# Reading a nanobody interface, swap by swap

The target is a globin domain-containing protein from Marivita.

Target sequence: MLTTPQVELIQNSFTAAVTARDDLVTDFYQTLFLKAPSVRGMFKEDISDQSEKLAAILQLAVQKLGDLEALVGPLHALGAQHVEYGAEPGHYTAVAETLVECLARAVGPDWTEDHAAAWNNAFTFIAQTMLDGADMAAPRQ

Starting nanobody, numbered sequentially rather than by an antibody scheme: QVQLQESGGGLVQAGGSLRLSCAVSGITFSSADMYWYRQAPGKQRELVAIIDSDGETDYADSAKGRFTISRDNTKNTVYLQMDNLKPEDTAVYYCNAFRKGLSYWGQGTQVTVSS

Here is the predicted structure of the unmutated complex.
């Protein structure tokens, strides 16, 4: 679970990252597709619309981290929806690790071990909650 | 104190070759993921090549077939062999290390490819 200091670290470092780099989402996709090529087939060739949607969703999720119970329902629904896209547990791990790497690069010297721990805790919660939602929606066939 | 020191840049004719080095100190190099980025004037910084701690590599499309990333864990050094260089490869090349959630940048080395 996230502590109040961890939520503040995440929110402040996200603001710093998006302020420091206007290409954070581009770096994310470049890094993801190079490190985990198996996920490339889940994305459209033109990722410009997906990039804007990802940035907006991430901003909203970061703002809501102070109220994790409010995120559970939406995250269950999102996880169930991603089953249709062929998402697997390893895909969530690859995305989370890539986001942490890109955030660390964007924040630079102000990034600390506490930032890494806070972000990893957040992504673990998000990924597990989405996987739980996917399991609840699992087909009976 | 973590330090990344690039070297091997310079001026080269198109079709030529350069080998960049990045010496790393202050972290356990063998467990770090290593990256080369480049930034041309007026352009965004772009990822060129990755070599992870297990030695697995991948390349941006612009580098495939021409560039080779490698590492020597006994010398704590990552390399970028750049062959068949083109004027569009002109950029400052940066070494980046990522380990245990922390990222470190070198100062960069200039590569200039003349026609």
């Amino acid at each position: 679970m996230l502590t109040t200091p961890q939520v503040e670290l995440i929110q402040n470092s996200f603001t710093a990252a998006v302020t420091a780099r206007d290409d954070l989402v581009t770096d994310f996709y470049q890094t993801l597709f190079l490190k985990a090529p198996s996920v490339r087939g889940m994305f459209k060739e033109d990722i410009s619309d997906q990039s804007e949607k990802l940035a907006a969703i991430l901003q909203l999720a970061v703002q809501k981290l102070g109220d994790l119970e409010a995120l559970v329902g939406p995250l269950h629904a999102l996880g169930a929806q991603h089953v249709e896209y062929g998402a697997e547990p390893g895909h969530y791990t690859a995305v989370a690790e890539t986001l942490v790497e890109c955030l660390a690069r964007a924040v630079g010297p102000d990034w600390t071990e506490d930032h890494a721990a806070a972000w990893n805790n957040a992504f673990t919660f998000i990924a597990q909650t989405m996987l739980d939602g996917a399991d609840m929606a699992a087909p009976r066939q | 104190q973590v330090q990344l020191q690039e070297s091997g840049g310079g001026l080269v004719q198109a079709g030529g070759s350069l080998r960049l080095s990045c010496a790393v100190s202050g972290i356990t190099f063998s467990s770090a993921d290593m990256y080369w980025y480049r930034q041309a004037p007026g352009k965004q910084r772009e990822l060129v090549a990755i070599i992870d701690s297990d030695g697995e590599t991948d390349y941006a499309d612009s580098a495939k077939g021409r560039f080779t990333i490698s590492r020597d864990n006994t010398k704590n050094t990552v390399y970028l062999q750049m062959d068949n260089l083109k004027p569009e490869d002109t950029a400052v090349y940066y070494c980046n290390a990522f380990r245990k959630g922390l990222s470190y940048w070198g100062q960069g080395t200039q590569v200039t490819v003349s026609s």

All structures and binding changes here are computer predictions, not laboratory measurements.

## 1. I50->E and D58->Y

In the binder's CDR2, I50 lies against target L34 and K35, and D58 against L34. What happens with glutamate and tyrosine there?

The pair is predicted to be harmless but no help, so the starting design remains the parent sequence, the one each mutant is built from and compared with. Both new residues touch L34, and binder Y37 gains packing against target D27. E50 loses the K35 contact despite its opposite charge, so gains and losses may cancel.

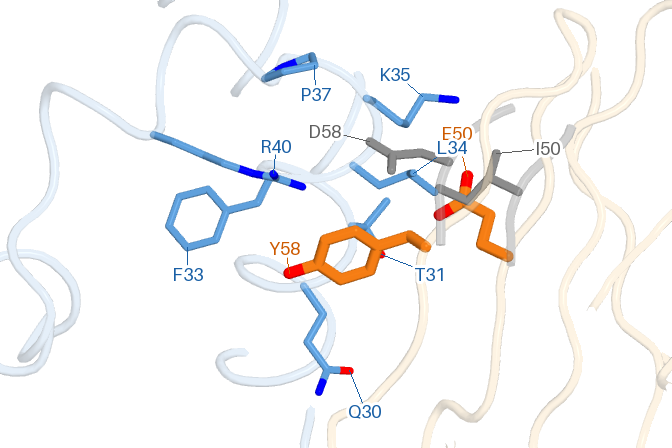
I50->E and D58->Y near target L34 and K35, with old side chains gray, new ones orange and target residues blue. Here and below, any dashes link polar atoms that lie close in one sampled model; the discussion ignores those that don't recur across predictions.

## 2. N96->Q and L102->A

In CDR3, N96 rests on target R105, while L102 covers target W111, T112 and E113. What if the first grows and the second shrinks?

The predicted effect is negative, and the parent stays. The mutant cannot be placed reliably on the target. Alanine may be too short to replace leucine's packing, though glutamine could also be responsible.

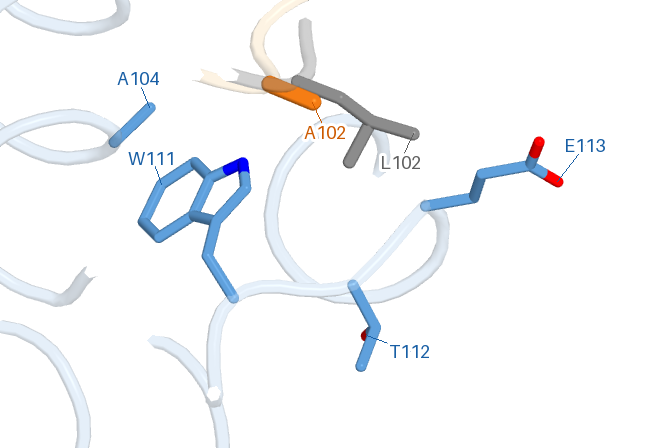
L102->A, overlaid on the parent's pose, beside target W111, T112 and E113.

## 3. Y59->K and F98->Y

Y59 in CDR2 only grazes target L34, and F98 in CDR3 leans on target E101. How do a new charge and a new hydroxyl fare?

They are predicted to be very helpful, and this mutant becomes the parent sequence. K59 remains peripheral and Y98 still leans on E101, so the contacts don't explain the gain. A ring with a polar tip may suit an acidic neighbor, but the swaps are not tested separately.

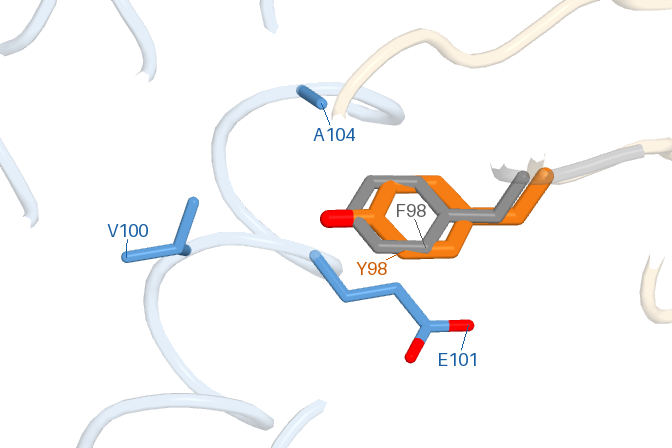
F98->Y beside target V100, E101 and A104.

## 4. D33->G and Y35->H

In CDR1, D33 forms a salt bridge with target K35, and Y35 hydrogen-bonds to target K35 and E101. Can glycine and histidine do these jobs?

The swaps are predicted to be harmful and are dropped. H35 keeps both hydrogen bonds, but G33 has no lasting contact. The missing salt bridge is the likelier cost.

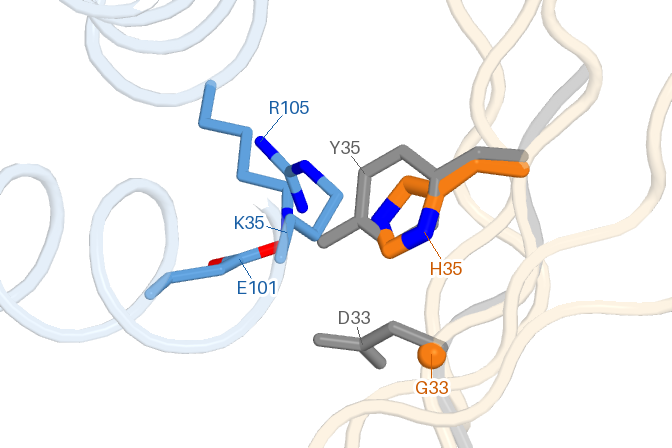
D33->G and Y35->H near target K35 and E101.

## 5. L102->Y and S103->D

Binder L102 now touches target T112 and E113, and S103 sits against target A104 and R105. Does this stretch want a ring and an acid?

The predicted effect is strongly negative, leaving the parent in place. No dependable pose emerges. Aspartate might seem a partner for R105, but it also brings charge near target E101, and tyrosine may crowd the loop.

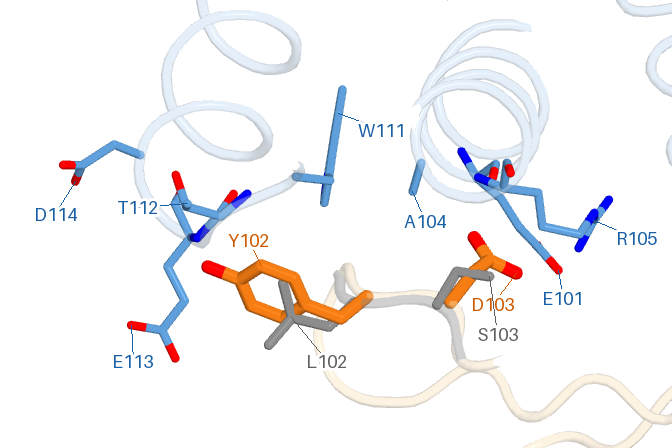
L102->Y and S103->D, overlaid on the parent's pose, near target A104, R105 and E113.

## 6. G101->L and S103->A

G101 in CDR3 hydrogen-bonds through its backbone to target W111, and S103 meets target A104 and R105. What comes of making both more hydrophobic?

The change is predicted to be helpful, giving a new parent sequence. L101 keeps the backbone bond and reaches target A116, A103 keeps serine's contacts, and binder R45 gains packing against target R21. Leucine plausibly covers unused nonpolar surface, while alanine avoids burying a hydroxyl.

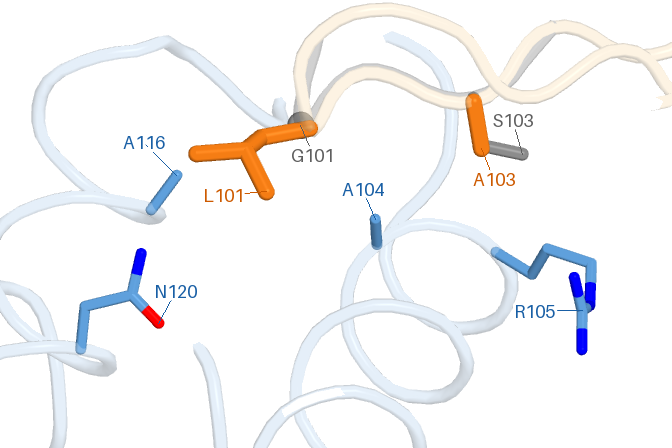
G101->L and S103->A near target A104, R105 and A116.

## 7. Y35->F and L102->R

Binder Y35 bonds to target K35 and E101, and L102 lies along target T112 and E113. Is losing a hydroxyl while gaining a positive charge a good trade?

It is predicted to be very harmful, and neither swap is kept. The binding position becomes uncertain. Phenylalanine cannot make tyrosine's side-chain hydrogen bonds, and arginine may fit poorly even with E113 nearby.

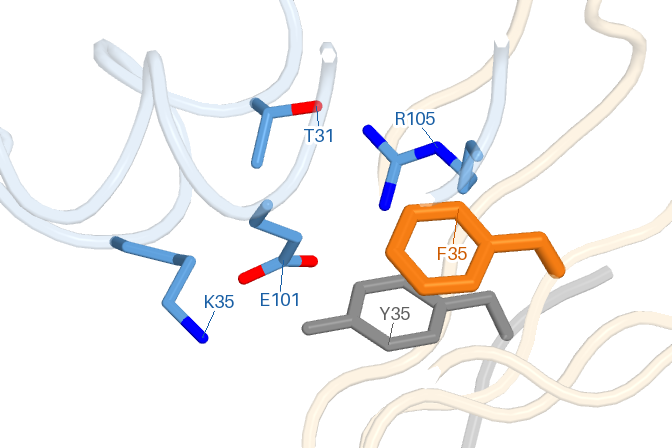
Y35->F near target K35, E101 and R105.

## 8. D33->G and Y35->I

Return to binder D33 and Y35, the polar partners of target K35 and E101. What if glycine is paired with isoleucine?

The predicted effect is sharply negative, with no trustworthy pose, so the parent stands. The earlier mutant with G33 and H35 did hold a pose, which suggests that a polar group at 35 matters, although the parent has changed since then.

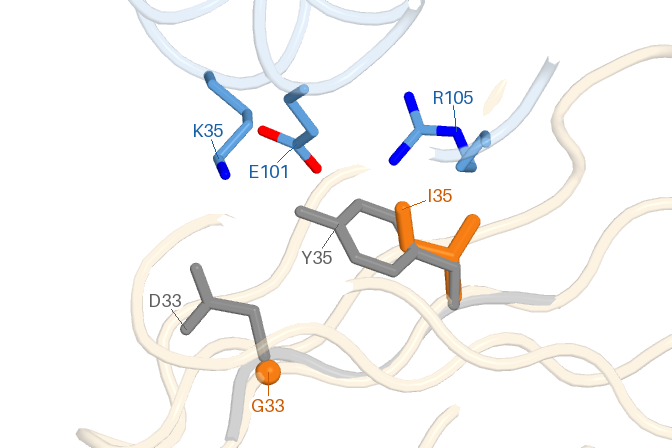
D33->G and Y35->I, overlaid on the parent's pose, near target K35 and E101.

## 9. N96->S and A103->Q

Binder N96 and A103 both touch target R105, and A103 also meets target A104. Can the bulk shift from one position to the other?

This mutant is set aside, as the swaps are predicted to be very harmful. Its placement is unreliable. Glutamine may overfill the space at 103, and serine may fall short of R105.

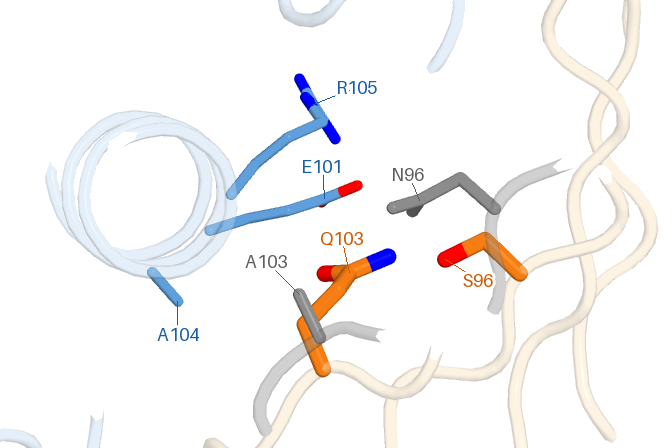
N96->S and A103->Q near target A104 and R105.

## 10. D33->Y and Y35->R

Binder D33 pairs with target K35, and Y35 bridges target K35 and E101. How would tyrosine and arginine serve?

The predicted effect is heavily negative, and the parent is retained. No clear binding arrangement is found. Arginine could pair with E101, but it probably faces repulsion from target K35 and R105 just as the balancing aspartate disappears.

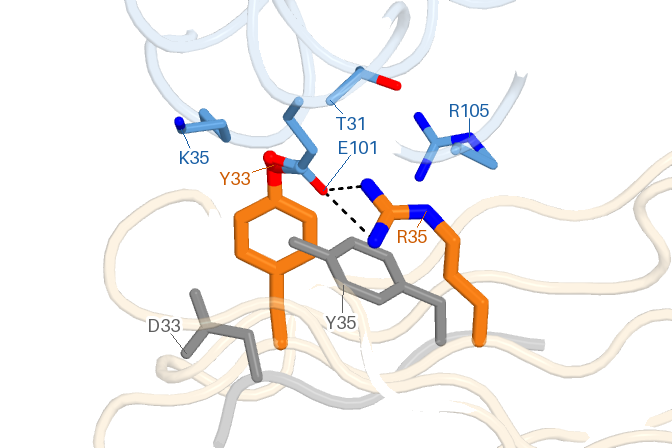
D33->Y and Y35->R near target K35, E101 and R105.

## 11. N96->M and Y98->R

In CDR3, N96 contacts target R105 and Y98 contacts target E101. What do two long, flexible side chains offer?

They are predicted to be very harmful and go no further. Without a convincing pose, the reason is a guess: the ring at 98 may matter more than an opposite charge, or methionine may not fit at 96.

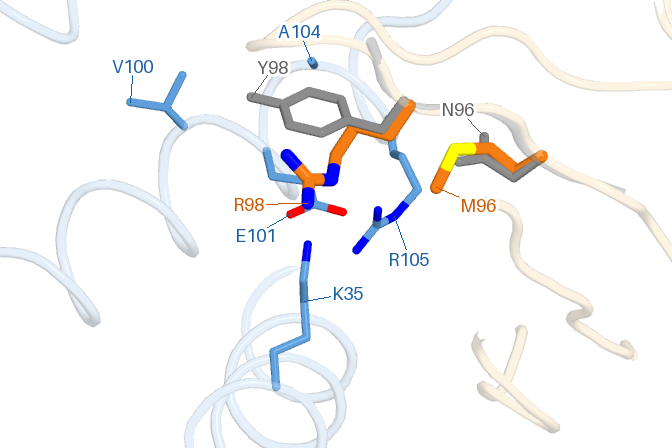
N96->M and Y98->R, overlaid on the parent's pose, near target E101 and R105.

## 12. Y98->K and A103->F

Binder Y98 rests on target E101, and A103 on target A104 and R105. Suppose lysine takes the first site and a ring takes the second?

Again the predicted effect is strongly negative, and the parent holds. The complex has no well-defined arrangement. Phenylalanine is probably too large against this helix, and lysine gives up tyrosine's flat surface.

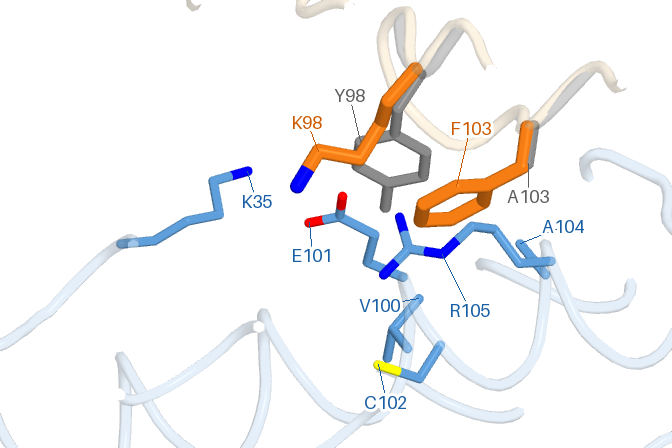
Y98->K and A103->F, overlaid on the parent's pose, near target E101, A104 and R105.

## 13. D58->S and K59->Y

In CDR2, D58 touches target L34 and K59 only brushes it. What follows from removing both charges and restoring the original tyrosine?

The predicted effect is positive, and this becomes the parent sequence. The contacts are unchanged, but a neutral serine may sit more comfortably beside leucine. With K59 gone at no apparent cost, Y98 looks the likelier source of the gain in mutant 3.

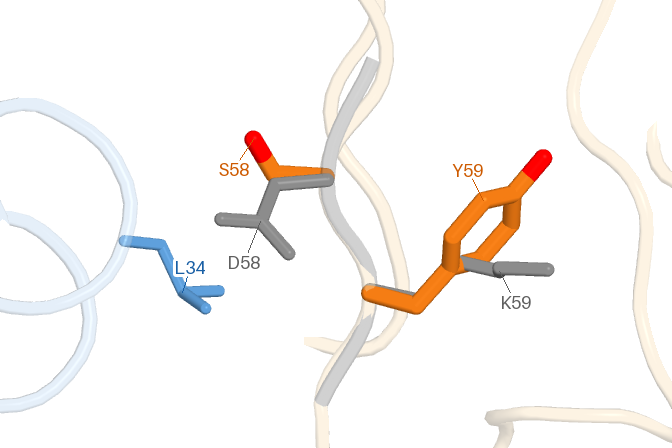
D58->S and K59->Y beside target L34.

## 14. D33->N and Y35->G

Binder D33 and Y35 still engage target K35, with Y35 also bonding to target E101. Will an amide and a glycine suffice?

The pair is predicted to be very harmful and is discarded. N33 hardly reaches K35, G35 makes no stable contact, and binder Y37 loses its packing against target D27. Losing the salt bridge and hydrogen bonds together likely loosens this face.

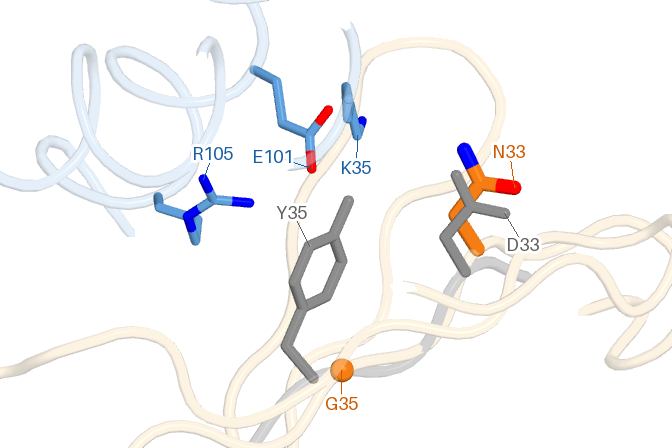
D33->N and Y35->G near target K35 and E101.

## 15. I50->W and N96->Q

Binder I50 covers target L34 and K35, and N96 meets target R105. What does enlarging both do?

The predicted effect is negative, so the parent continues. W50 keeps both contacts and Q96 adds a hydrogen bond to R105. However, framework Q44 loses its bond to target T26, and framework L47 its packing on target Q30. The extra bulk may tilt the binder away from those sites.

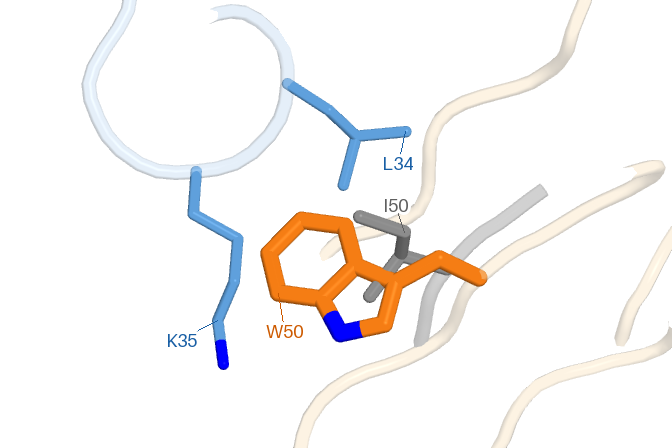
I50->W beside target L34 and K35.

## 16. Y35->Q and S58->M

Binder Y35 bonds to target K35 and E101, while S58 touches target L34. How do glutamine and methionine compare?

Together they are predicted to be harmless, with no real gain, and the parent is unchanged. Q35 only skims target K35, E101 and R105, whereas M58 contacts both L34 and K35. The added packing may offset the lost bonds, which evidently are not indispensable here.

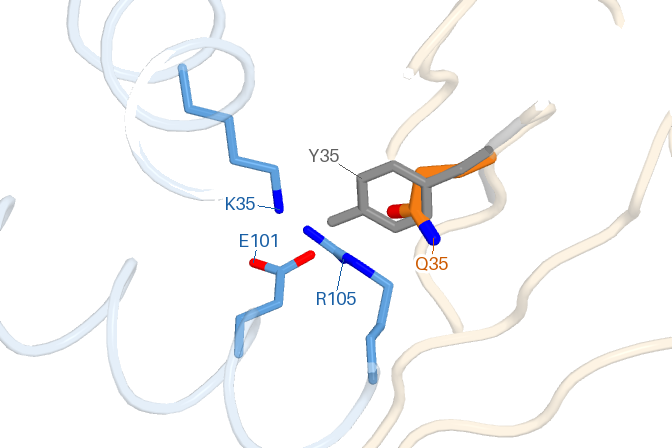
Y35->Q near target K35, E101 and R105.

## 17. S58->I and A103->F

Binder S58 sits by target L34, and A103 by target A104 and R105. What about larger hydrophobic groups at both?

They are predicted to be very harmful, yield no reliable pose and are not adopted. Since 58 has accepted tyrosine and methionine in other mutants, crowding by F103 is the stronger suspect.

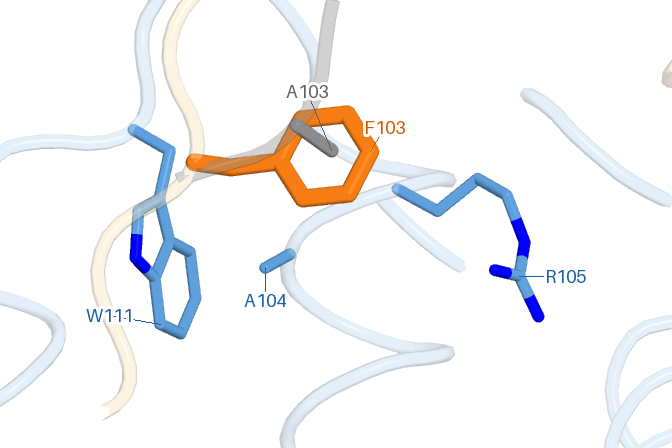
A103->F beside target A104 and R105.

## 18. Y98->F and L101->I

Binder Y98 lies on target E101, while L101 bonds to target W111 and touches target A116. Do such conservative swaps register?

They do: the predicted effect is negative, and the parent is kept. F98 still meets E101. I101 retains leucine's contacts and adds target E113, which binder L102 loses. Either the missing hydroxyl or a loop shifted by isoleucine's branching could be the cause.

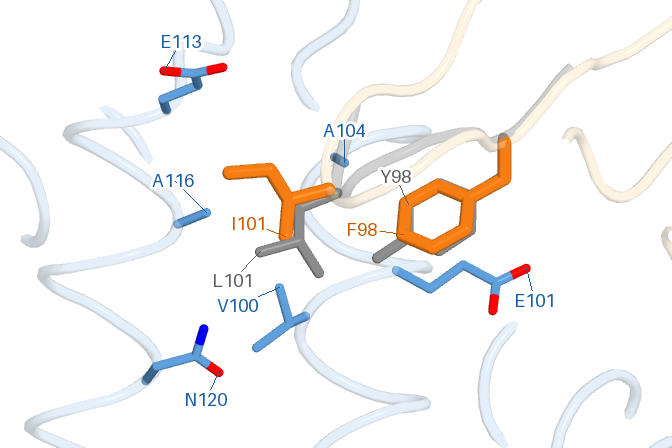
Y98->F and L101->I near target E101, E113 and A116.

## What this target wants

The best design is mutant 13, which carries D58->S, F98->Y, G101->L and S103->A and is predicted to bind far better than the start.

Final sequence: QVQLQESGGGLVQAGGSLRLSCAVSGITFSSADMYWYRQAPGKQRELVAIIDSDGETSYADSAKGRFTISRDNTKNTVYLQMDNLKPEDTAVYYCNAYRKLLAYWGQGTQVTVSS

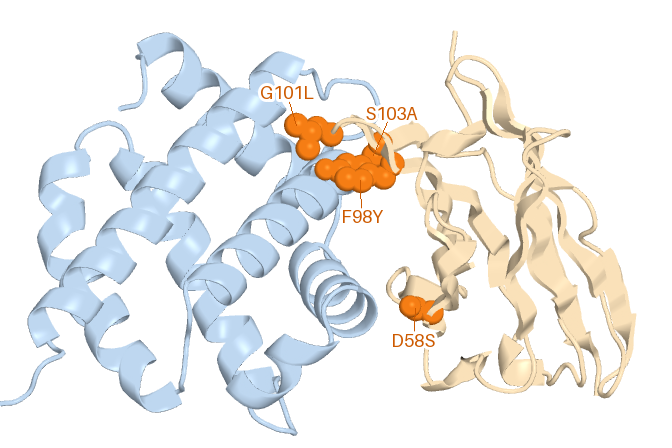
The final complex, with the target pale blue, the binder pale orange and side chains that differ from the start as orange spheres.

Since the swaps came in pairs, preferences at single positions are inferences. In CDR1, the predictions favor aspartate at 33 for target K35, and tyrosine at 35 to bridge target K35 and E101. Beside target L34, they favor I50 and a neutral residue at 58.

In CDR3, they favor N96 against target R105, Y98 against target E101, L101 reaching target W111 and A116, L102 along target T112 and E113, and a small alanine at 103. The framework, never varied, also carries the modelled interface: Y37 and W105 hold target R105, while Q44, R45 and L47 meet the stretch from target D22 to L34.

The predictions argue against bulk or charge at 103, tryptophan at 50, and stripping the polar groups from CDR1. They also discourage positive residues at 35, 98 and 102, even though a target glutamate lies beside each.